# A nanobody against a Pseudomonas DUF1353 protein

A tryptophan on a surface loop marks this site on the target, a DUF1353 domain-containing protein from Pseudomonas. Beside it lies a helical face with a nonpolar centre and charged edges. The binder was a 124-residue nanobody, numbered sequentially rather than by an antibody scheme. All structures and outcomes here were computed, and no affinity was measured.

Target sequence: MTFDLPYVGNGPGQFSSIPPLLPYKVGEWVLLDDLIYTDKTGRQHNAPKYFITDLASIPWITQPIFNSVDTRIEGVGHDWLYCFNQLPRAQCDALLREMLLVTGCDSARAELIYAGVRVGGSSRYTACTGGPKREDFAWEYMTPSEVKIYESAYKLAGLHV

Starting binder: EVQLVESGGGLVQPGGSLRLSCAASGRISSIGVLGWYRQAPGKGRELVAGIYTSDDIAGYADSVKGRFTISRDNAKNTLYLQMNSLRPEDTAVYYCAFFEISFDDYDDDDIEYWGQGTLVTVSS

Folding the sequences together gives this model.
Amino acid sequence: MTFDLPYVGNGPGQFSSIPPLLPYKVGEWVLLDDLIYTDKTGRQHNAPKYFITDLASIPWITQPIFNSVDTRIEGVGHDWLYCFNQLPRAQCDALLREMLLVTGCDSARAELIYAGVRVGGSSRYTACTGGPKREDFAWEYMTPSEVKIYESAYKLAGLHV
Amino acid sequence: EVQLVESGGGLVQPGGSLRLSCAASGRISSIGVLGWYRQAPGKGRELVAGIYTSDDIAGYADSVKGRFTISRDNAKNTLYLQMNSLRPEDTAVYYCAFFEISFDDYDDDDIEYWGQGTLVTVSS
């Protein structure tokens, strides 16, 4: 059971939904439910079901630190924030650090991971200009009604297809 | 305030070696990353090697791993890139950079210091 409390600001953030991931293609994973993170200011960040992630927003320079900490779900959230491309990159990277602390990463390692994405993340963020693309979702896993919902969300949210 | 000056670029044949130097003036803080970037013609700038200033942990792009070595000499305030087994695809302008990580809150206020670049050409 996920325990959701009202978030009133000035405290740590909270995951209210952490989805299962399914292998999709080599080096890729698909979300089987929404990933939902409410940050320390009360703003909610939702990576949608069927998003395909390869953790490309987490650059190789973090590998020595990353191998000592399992940061997969935080990395999925960060990959979505880059792909969504609505927040400045610095905010996306600060959210990664925040998510790491919330899930129990020690502060020293979280700072090093943060430094790594500040240094190495800009080309991936720039490649996401214009927001999510049709190929960022596993449409073949959707029911017809889900396809309709996602196509409507693209129209209303201005997402690219 | 930090200033970075690269040197050591030049023309070299495939399989050859070069050592790039980056002399820093000013204080390199213990919270940041020193890195070598490169930019080939018509392409974006990419990080090829970086070193964390807190503990000198180094990382390398897959394309240079095993061929390039990043190192620091803190007494001389100098960053190095030893480039061995050079290939034509390593041809680029190489830049030294220091990213001083500012603390927290959602500002997009990076403190970045860049050198002027040094050209490396790998050609027969």

In the starting model, the binder's CDR2 and framework covered the target's W60, I61 and L112, while CDR3 reached across Y114 and A115 toward K40, E98 and R118. Each trial altered the best design so far and was compared with it.

## The helical face and the tryptophan loop

In trial 1, I101V in CDR3 rendered the binder less potent in the prediction. The isoleucine had rested on the target's Y114 and A115, whereas the valine variant could not be placed reliably. Valine is one carbon shorter and may have filled the space less well. I101 stayed.

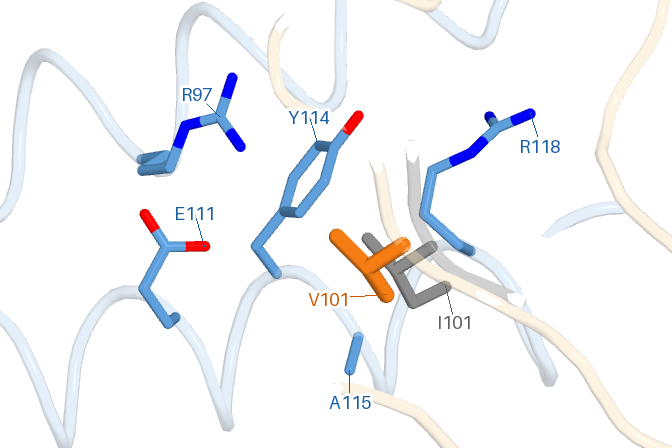
I101V near target R97, E111, Y114, A115 and R118, with the old side chain gray, the new one orange and target residues blue. Throughout, dashed lines are the polar contacts of just the one model drawn; a bond that most other predictions lack is treated as absent in the text.

Under G50V in CDR2, trial 2, predicted affinity moved upward. Glycine had only grazed the target's W60 and I61, but valine sat against I61, probably filling a nonpolar gap. This evidently outweighed the loss of binder Y37's hydrogen bond to the target's V119 backbone, and of contacts from binder L47 to V119 and binder Y52 to I61. V50 was carried forward.

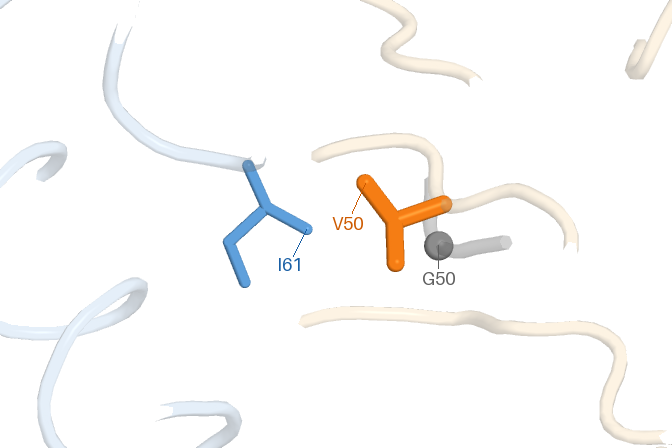
G50V beside target I61.

Trial 3, V33F + F99P + F103M, was a probable severe impairment of binding. Binder V33 in CDR1 and F99 in CDR3 had both touched the target's V119, while F103 lay on E111 and Y114. No dependable complex emerged. Crowding at position 33 or a backbone constrained by proline could have been responsible, but the effects could not be separated, and the set was discarded.

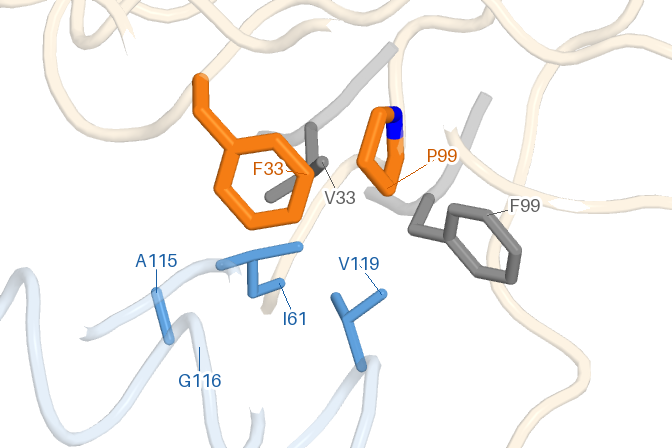
V33F and F99P with target I61, A115, G116 and V119.

## Binder positions 52 and 103 and their surroundings

In trial 4, the Y52S + G59W + D105E variant was predicted to perform far worse than the best design so far. Binder Y52 had hydrogen-bonded to the target's I61 backbone and lain against I65, L112 and G116. Binder G59 had skimmed W60, and D105 had formed a salt bridge with K40. The variant's placement was uncertain. Serine lacks tyrosine's ring and reach, a plausible but untested cause, and none of the three was kept.

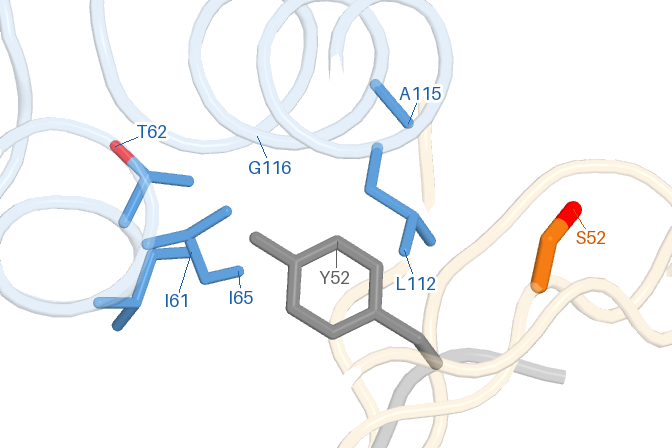
Y52S among target I61, T62, I65, L112, A115 and G116.

Y52V alone, trial 5, rendered the binder far less potent by computation, again without a reliable binding position. Valine is nonpolar, but it can neither span the space the ring occupied nor offer a side-chain hydrogen bond to the target's I61. The tyrosine remained.

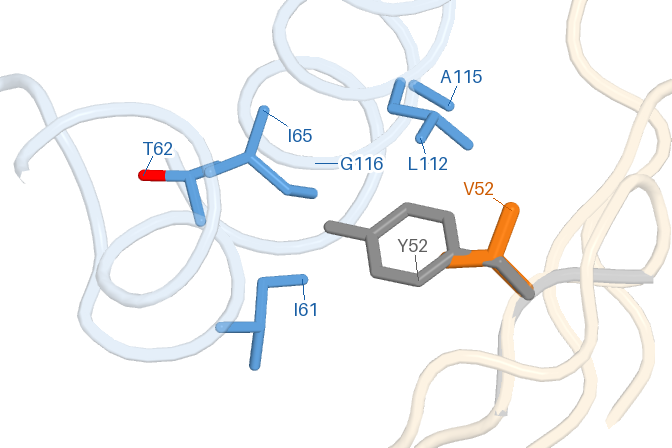
Y52V laid onto the earlier design's pose, with target I61, T62, I65, L112, A115 and G116.

Under F103L in CDR3, trial 6, modelled affinity rose. Leucine preserved the phenylalanine's contacts with the target's E111 and Y114 and added R97. A branched aliphatic group may fit better than a flat ring against the hydrocarbon stems of those charged residues. L103 was adopted.

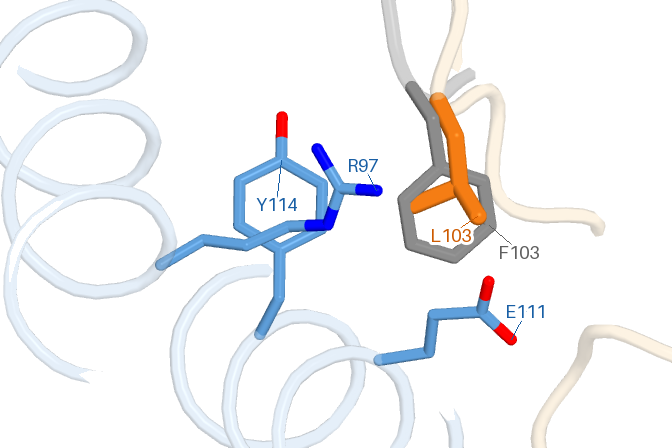
F103L against target R97, E111 and Y114.

Trial 7, Y52F, was a probable major impairment. The ring still lay on the target's I65, L112 and G116 and now met A115, while binder D55 gained contact with L112. However, the hydrogen bond to the I61 backbone disappeared. Because phenylalanine lacks only the hydroxyl, that bond appeared to matter more than the added packing. Y52 was retained.

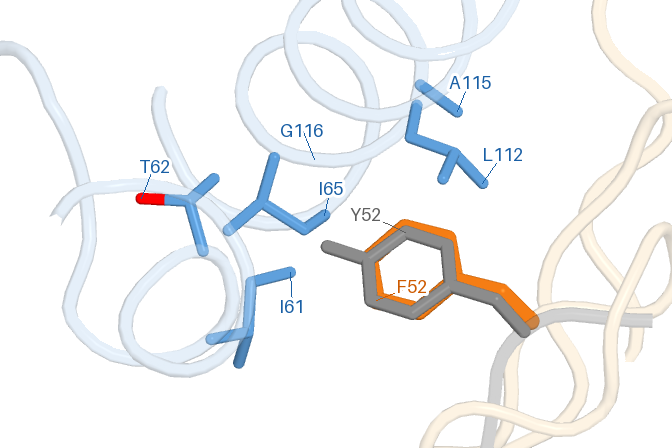
Y52F with target I61, T62, I65, L112, A115 and G116.

## The three CDRs across the site

Trial 8 applied I101V to the design now bearing V50 and L103, and the variant was predicted to perform far worse. Valine touched the same target residues as isoleucine, namely Y114, A115 and R118, so the contacts did not explain the drop. A looser fit would be consistent with both valine trials. Isoleucine stayed.

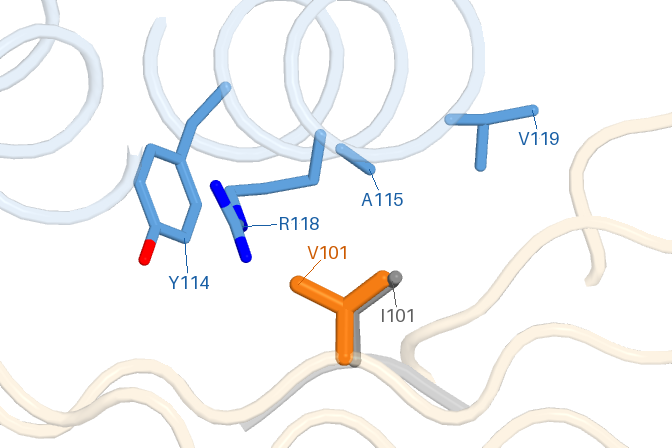
I101V facing target Y114, A115, R118 and V119.

In trial 9, F99V + L103Y + Y106W rendered the binder much less potent in the model. These CDR3 positions had covered, respectively, the target's V119, the R97/E111/Y114 patch, and Q91 and A94. Shrinking one side chain while enlarging two may have spoiled the loop's fit, but no trustworthy complex was available to show how. The set was dropped.

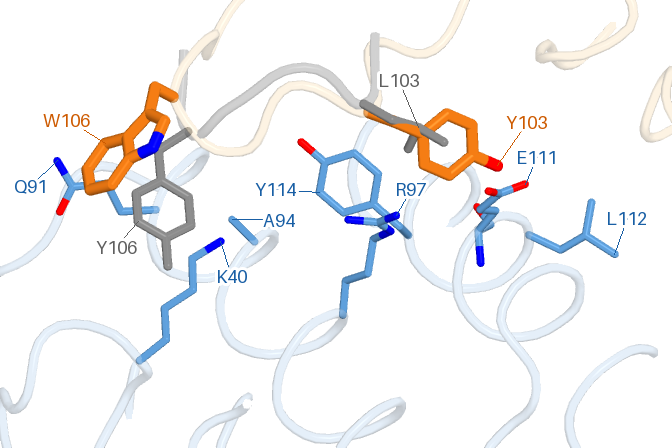
L103Y and Y106W laid onto the earlier design's pose, with target K40, Q91, A94, R97, E111, L112 and Y114.

Under V33T + G59N + L103N, trial 10, predicted affinity fell steeply, and the binder found no convincing position. Binder V33 had contacted the target's A115 and V119, G59 had brushed W60 and P64, and L103 had covered its patch beside Y114. All three replacements were polar, and burying such groups without partners is costly, which may explain their joint result. None was retained.

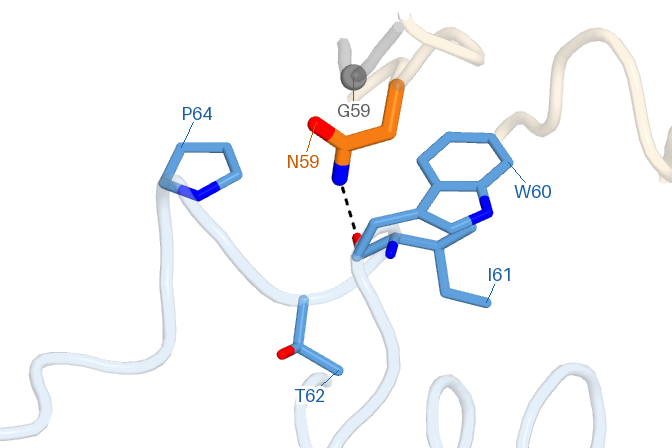
G59N near target W60, I61, T62 and P64.

Trial 11, S54I in CDR2, was a probable large impairment. Serine had hardly reached the target's L112, whereas isoleucine pressed against it. That added nonpolar contact did not account for the outcome, although a bulky side chain might have strained the CDR2 loop. S54 stayed.

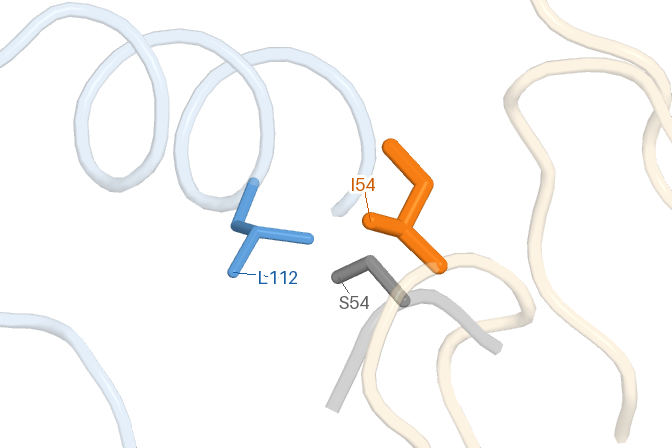
S54I beside target L112.

## The edges of the interface

In trial 12, the D109N variant was predicted to perform better than the best design so far. Neither residue at this CDR3 position held a lasting contact with the target, although binder Y106 gained one with L95. Removing a charge from an aspartate-rich loop may have helped indirectly by easing internal repulsion. N109 was carried forward.

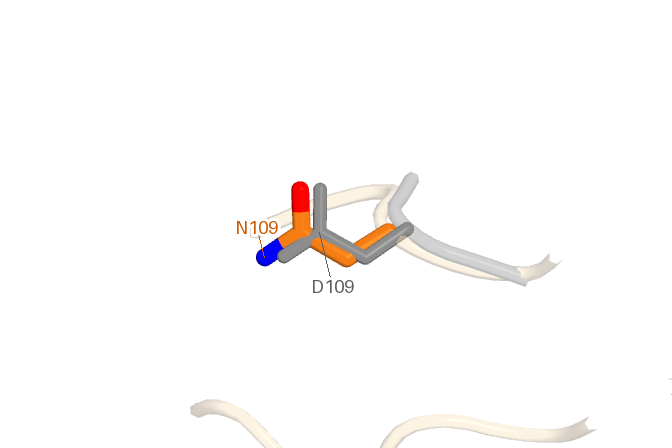
D109N, with no target residue close enough to be drawn.

In trial 13, D55T + G59I + D105S rendered the binder more potent in the prediction. Binder T55 settled on the target's L112, which aspartate had scarcely met. Binder I59 covered W60, I61 and P64, where glycine had only skimmed W60. Binder S105 gave up the K40 salt bridge and merely brushed A94 and Y114. Contacts from binder I57 to target I65 and binder Y106 to target L95 also lapsed. Better nonpolar coverage plausibly outweighed these losses, though no single substitution could be credited. All three were kept.

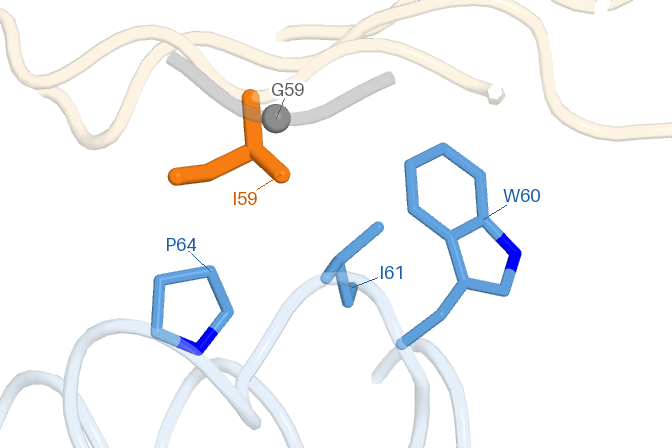
G59I against target W60, I61 and P64.

Under D108W in CDR3, trial 14, computed affinity moved downward. Tryptophan still touched the target's A90 but could not replace the aspartate's salt bridge with R118. Binder Y106 also lost its contacts with Q91 and A94 and its hydrogen bond to E98, suggesting that the bulky ring had disturbed the loop. D108 remained.

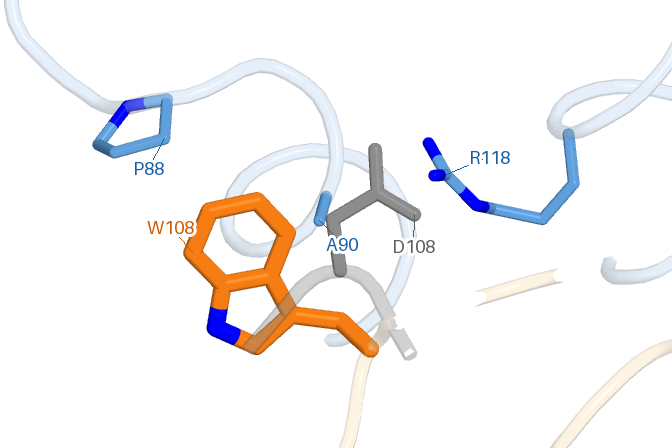
D108W with target P88, A90 and R118.

Trial 15, T55I in CDR2, was a probable impairment. Both residues rested on the target's L112, so the more hydrophobic side chain found no new partner, and binder D108 lost its contact with A90. These changes offered no clear explanation. Threonine was retained.

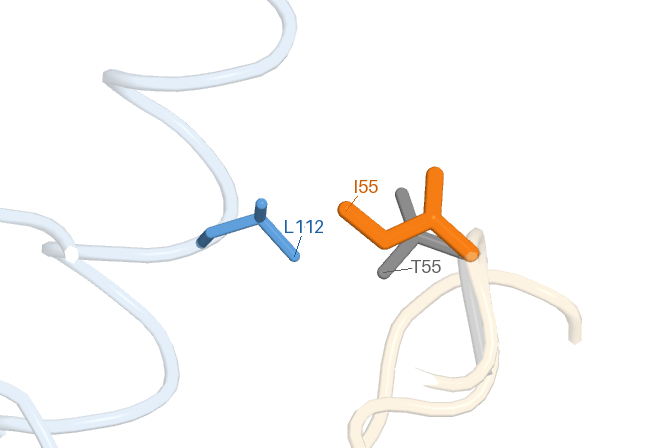
T55I next to target L112.

In trial 16, the S54H + S105I + Y106I variant was predicted to perform far worse. Binder H54 made firmer contact with the target's L112, while I105 lost serine's light touch on A94 and Y114. Binder I106 kept Q91 and A94 and reached A90, but surrendered K40 and the hydrogen bond to E98. Binder D107 gained a backbone hydrogen bond to R118, and D108 traded packing on A90 for a hydrogen bond to its backbone. Losing the tyrosine or enlarging position 54 could each have contributed, and the set was rejected.

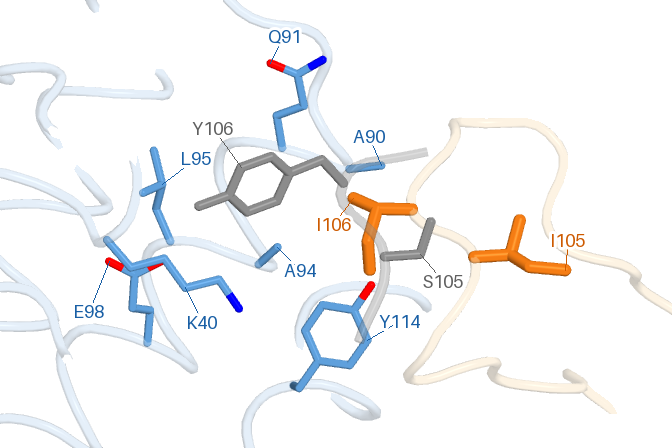
Y106I and S105I with target K40, A90, Q91, A94, L95, E98 and Y114.

## The whole interface

The best design overall came from trial 13 and carried G50V + D55T + G59I + F103L + D105S + D109N. It was predicted to bind far better than the start, with a confidently modelled interface.

Final binder: EVQLVESGGGLVQPGGSLRLSCAASGRISSIGVLGWYRQAPGKGRELVAVIYTSTDIAIYADSVKGRFTISRDNAKNTLYLQMNSLRPEDTAVYYCAFFEISLDSYDDNDIEYWGQGTLVTVSS

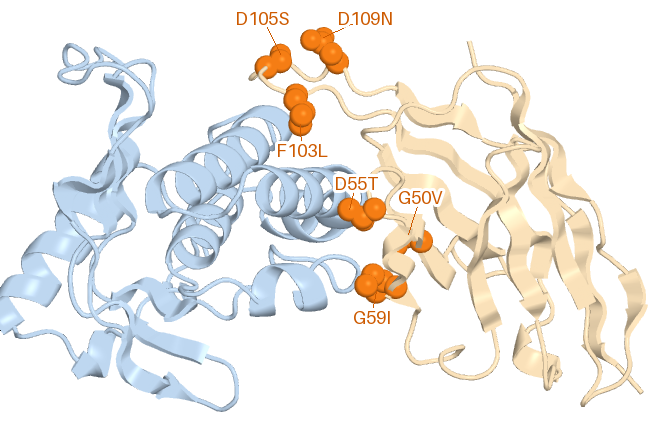
The final complex, with the target pale blue, the binder pale orange and side chains that differ from the start shown as orange spheres.

The predictions favored nonpolar coverage anchored by well-placed polar groups. The target's W60/I61 loop was covered by binder L47, V50, I59 and A61, although I59 was tested only in combination. Binder position 52 needed tyrosine, apparently for both its ring and its hydrogen bond to the I61 backbone. Along the helical face, the predictions preferred isoleucine to valine at binder position 101 and leucine to phenylalanine at 103. Binder V33 and F99 covered the target's V119 but were never varied alone.

At the edges, the favored design paired binder D108 and D110 with the target's R118, and binder Y106 with E98. It did without the K40 salt bridge and preferred neutral asparagine at binder position 109. The predictions argued against removing Y52's hydroxyl, shortening I101, replacing D108 with a bulky aromatic, or putting isoleucine at binder position 54 or 55, even though the target's nonpolar L112 lay within reach.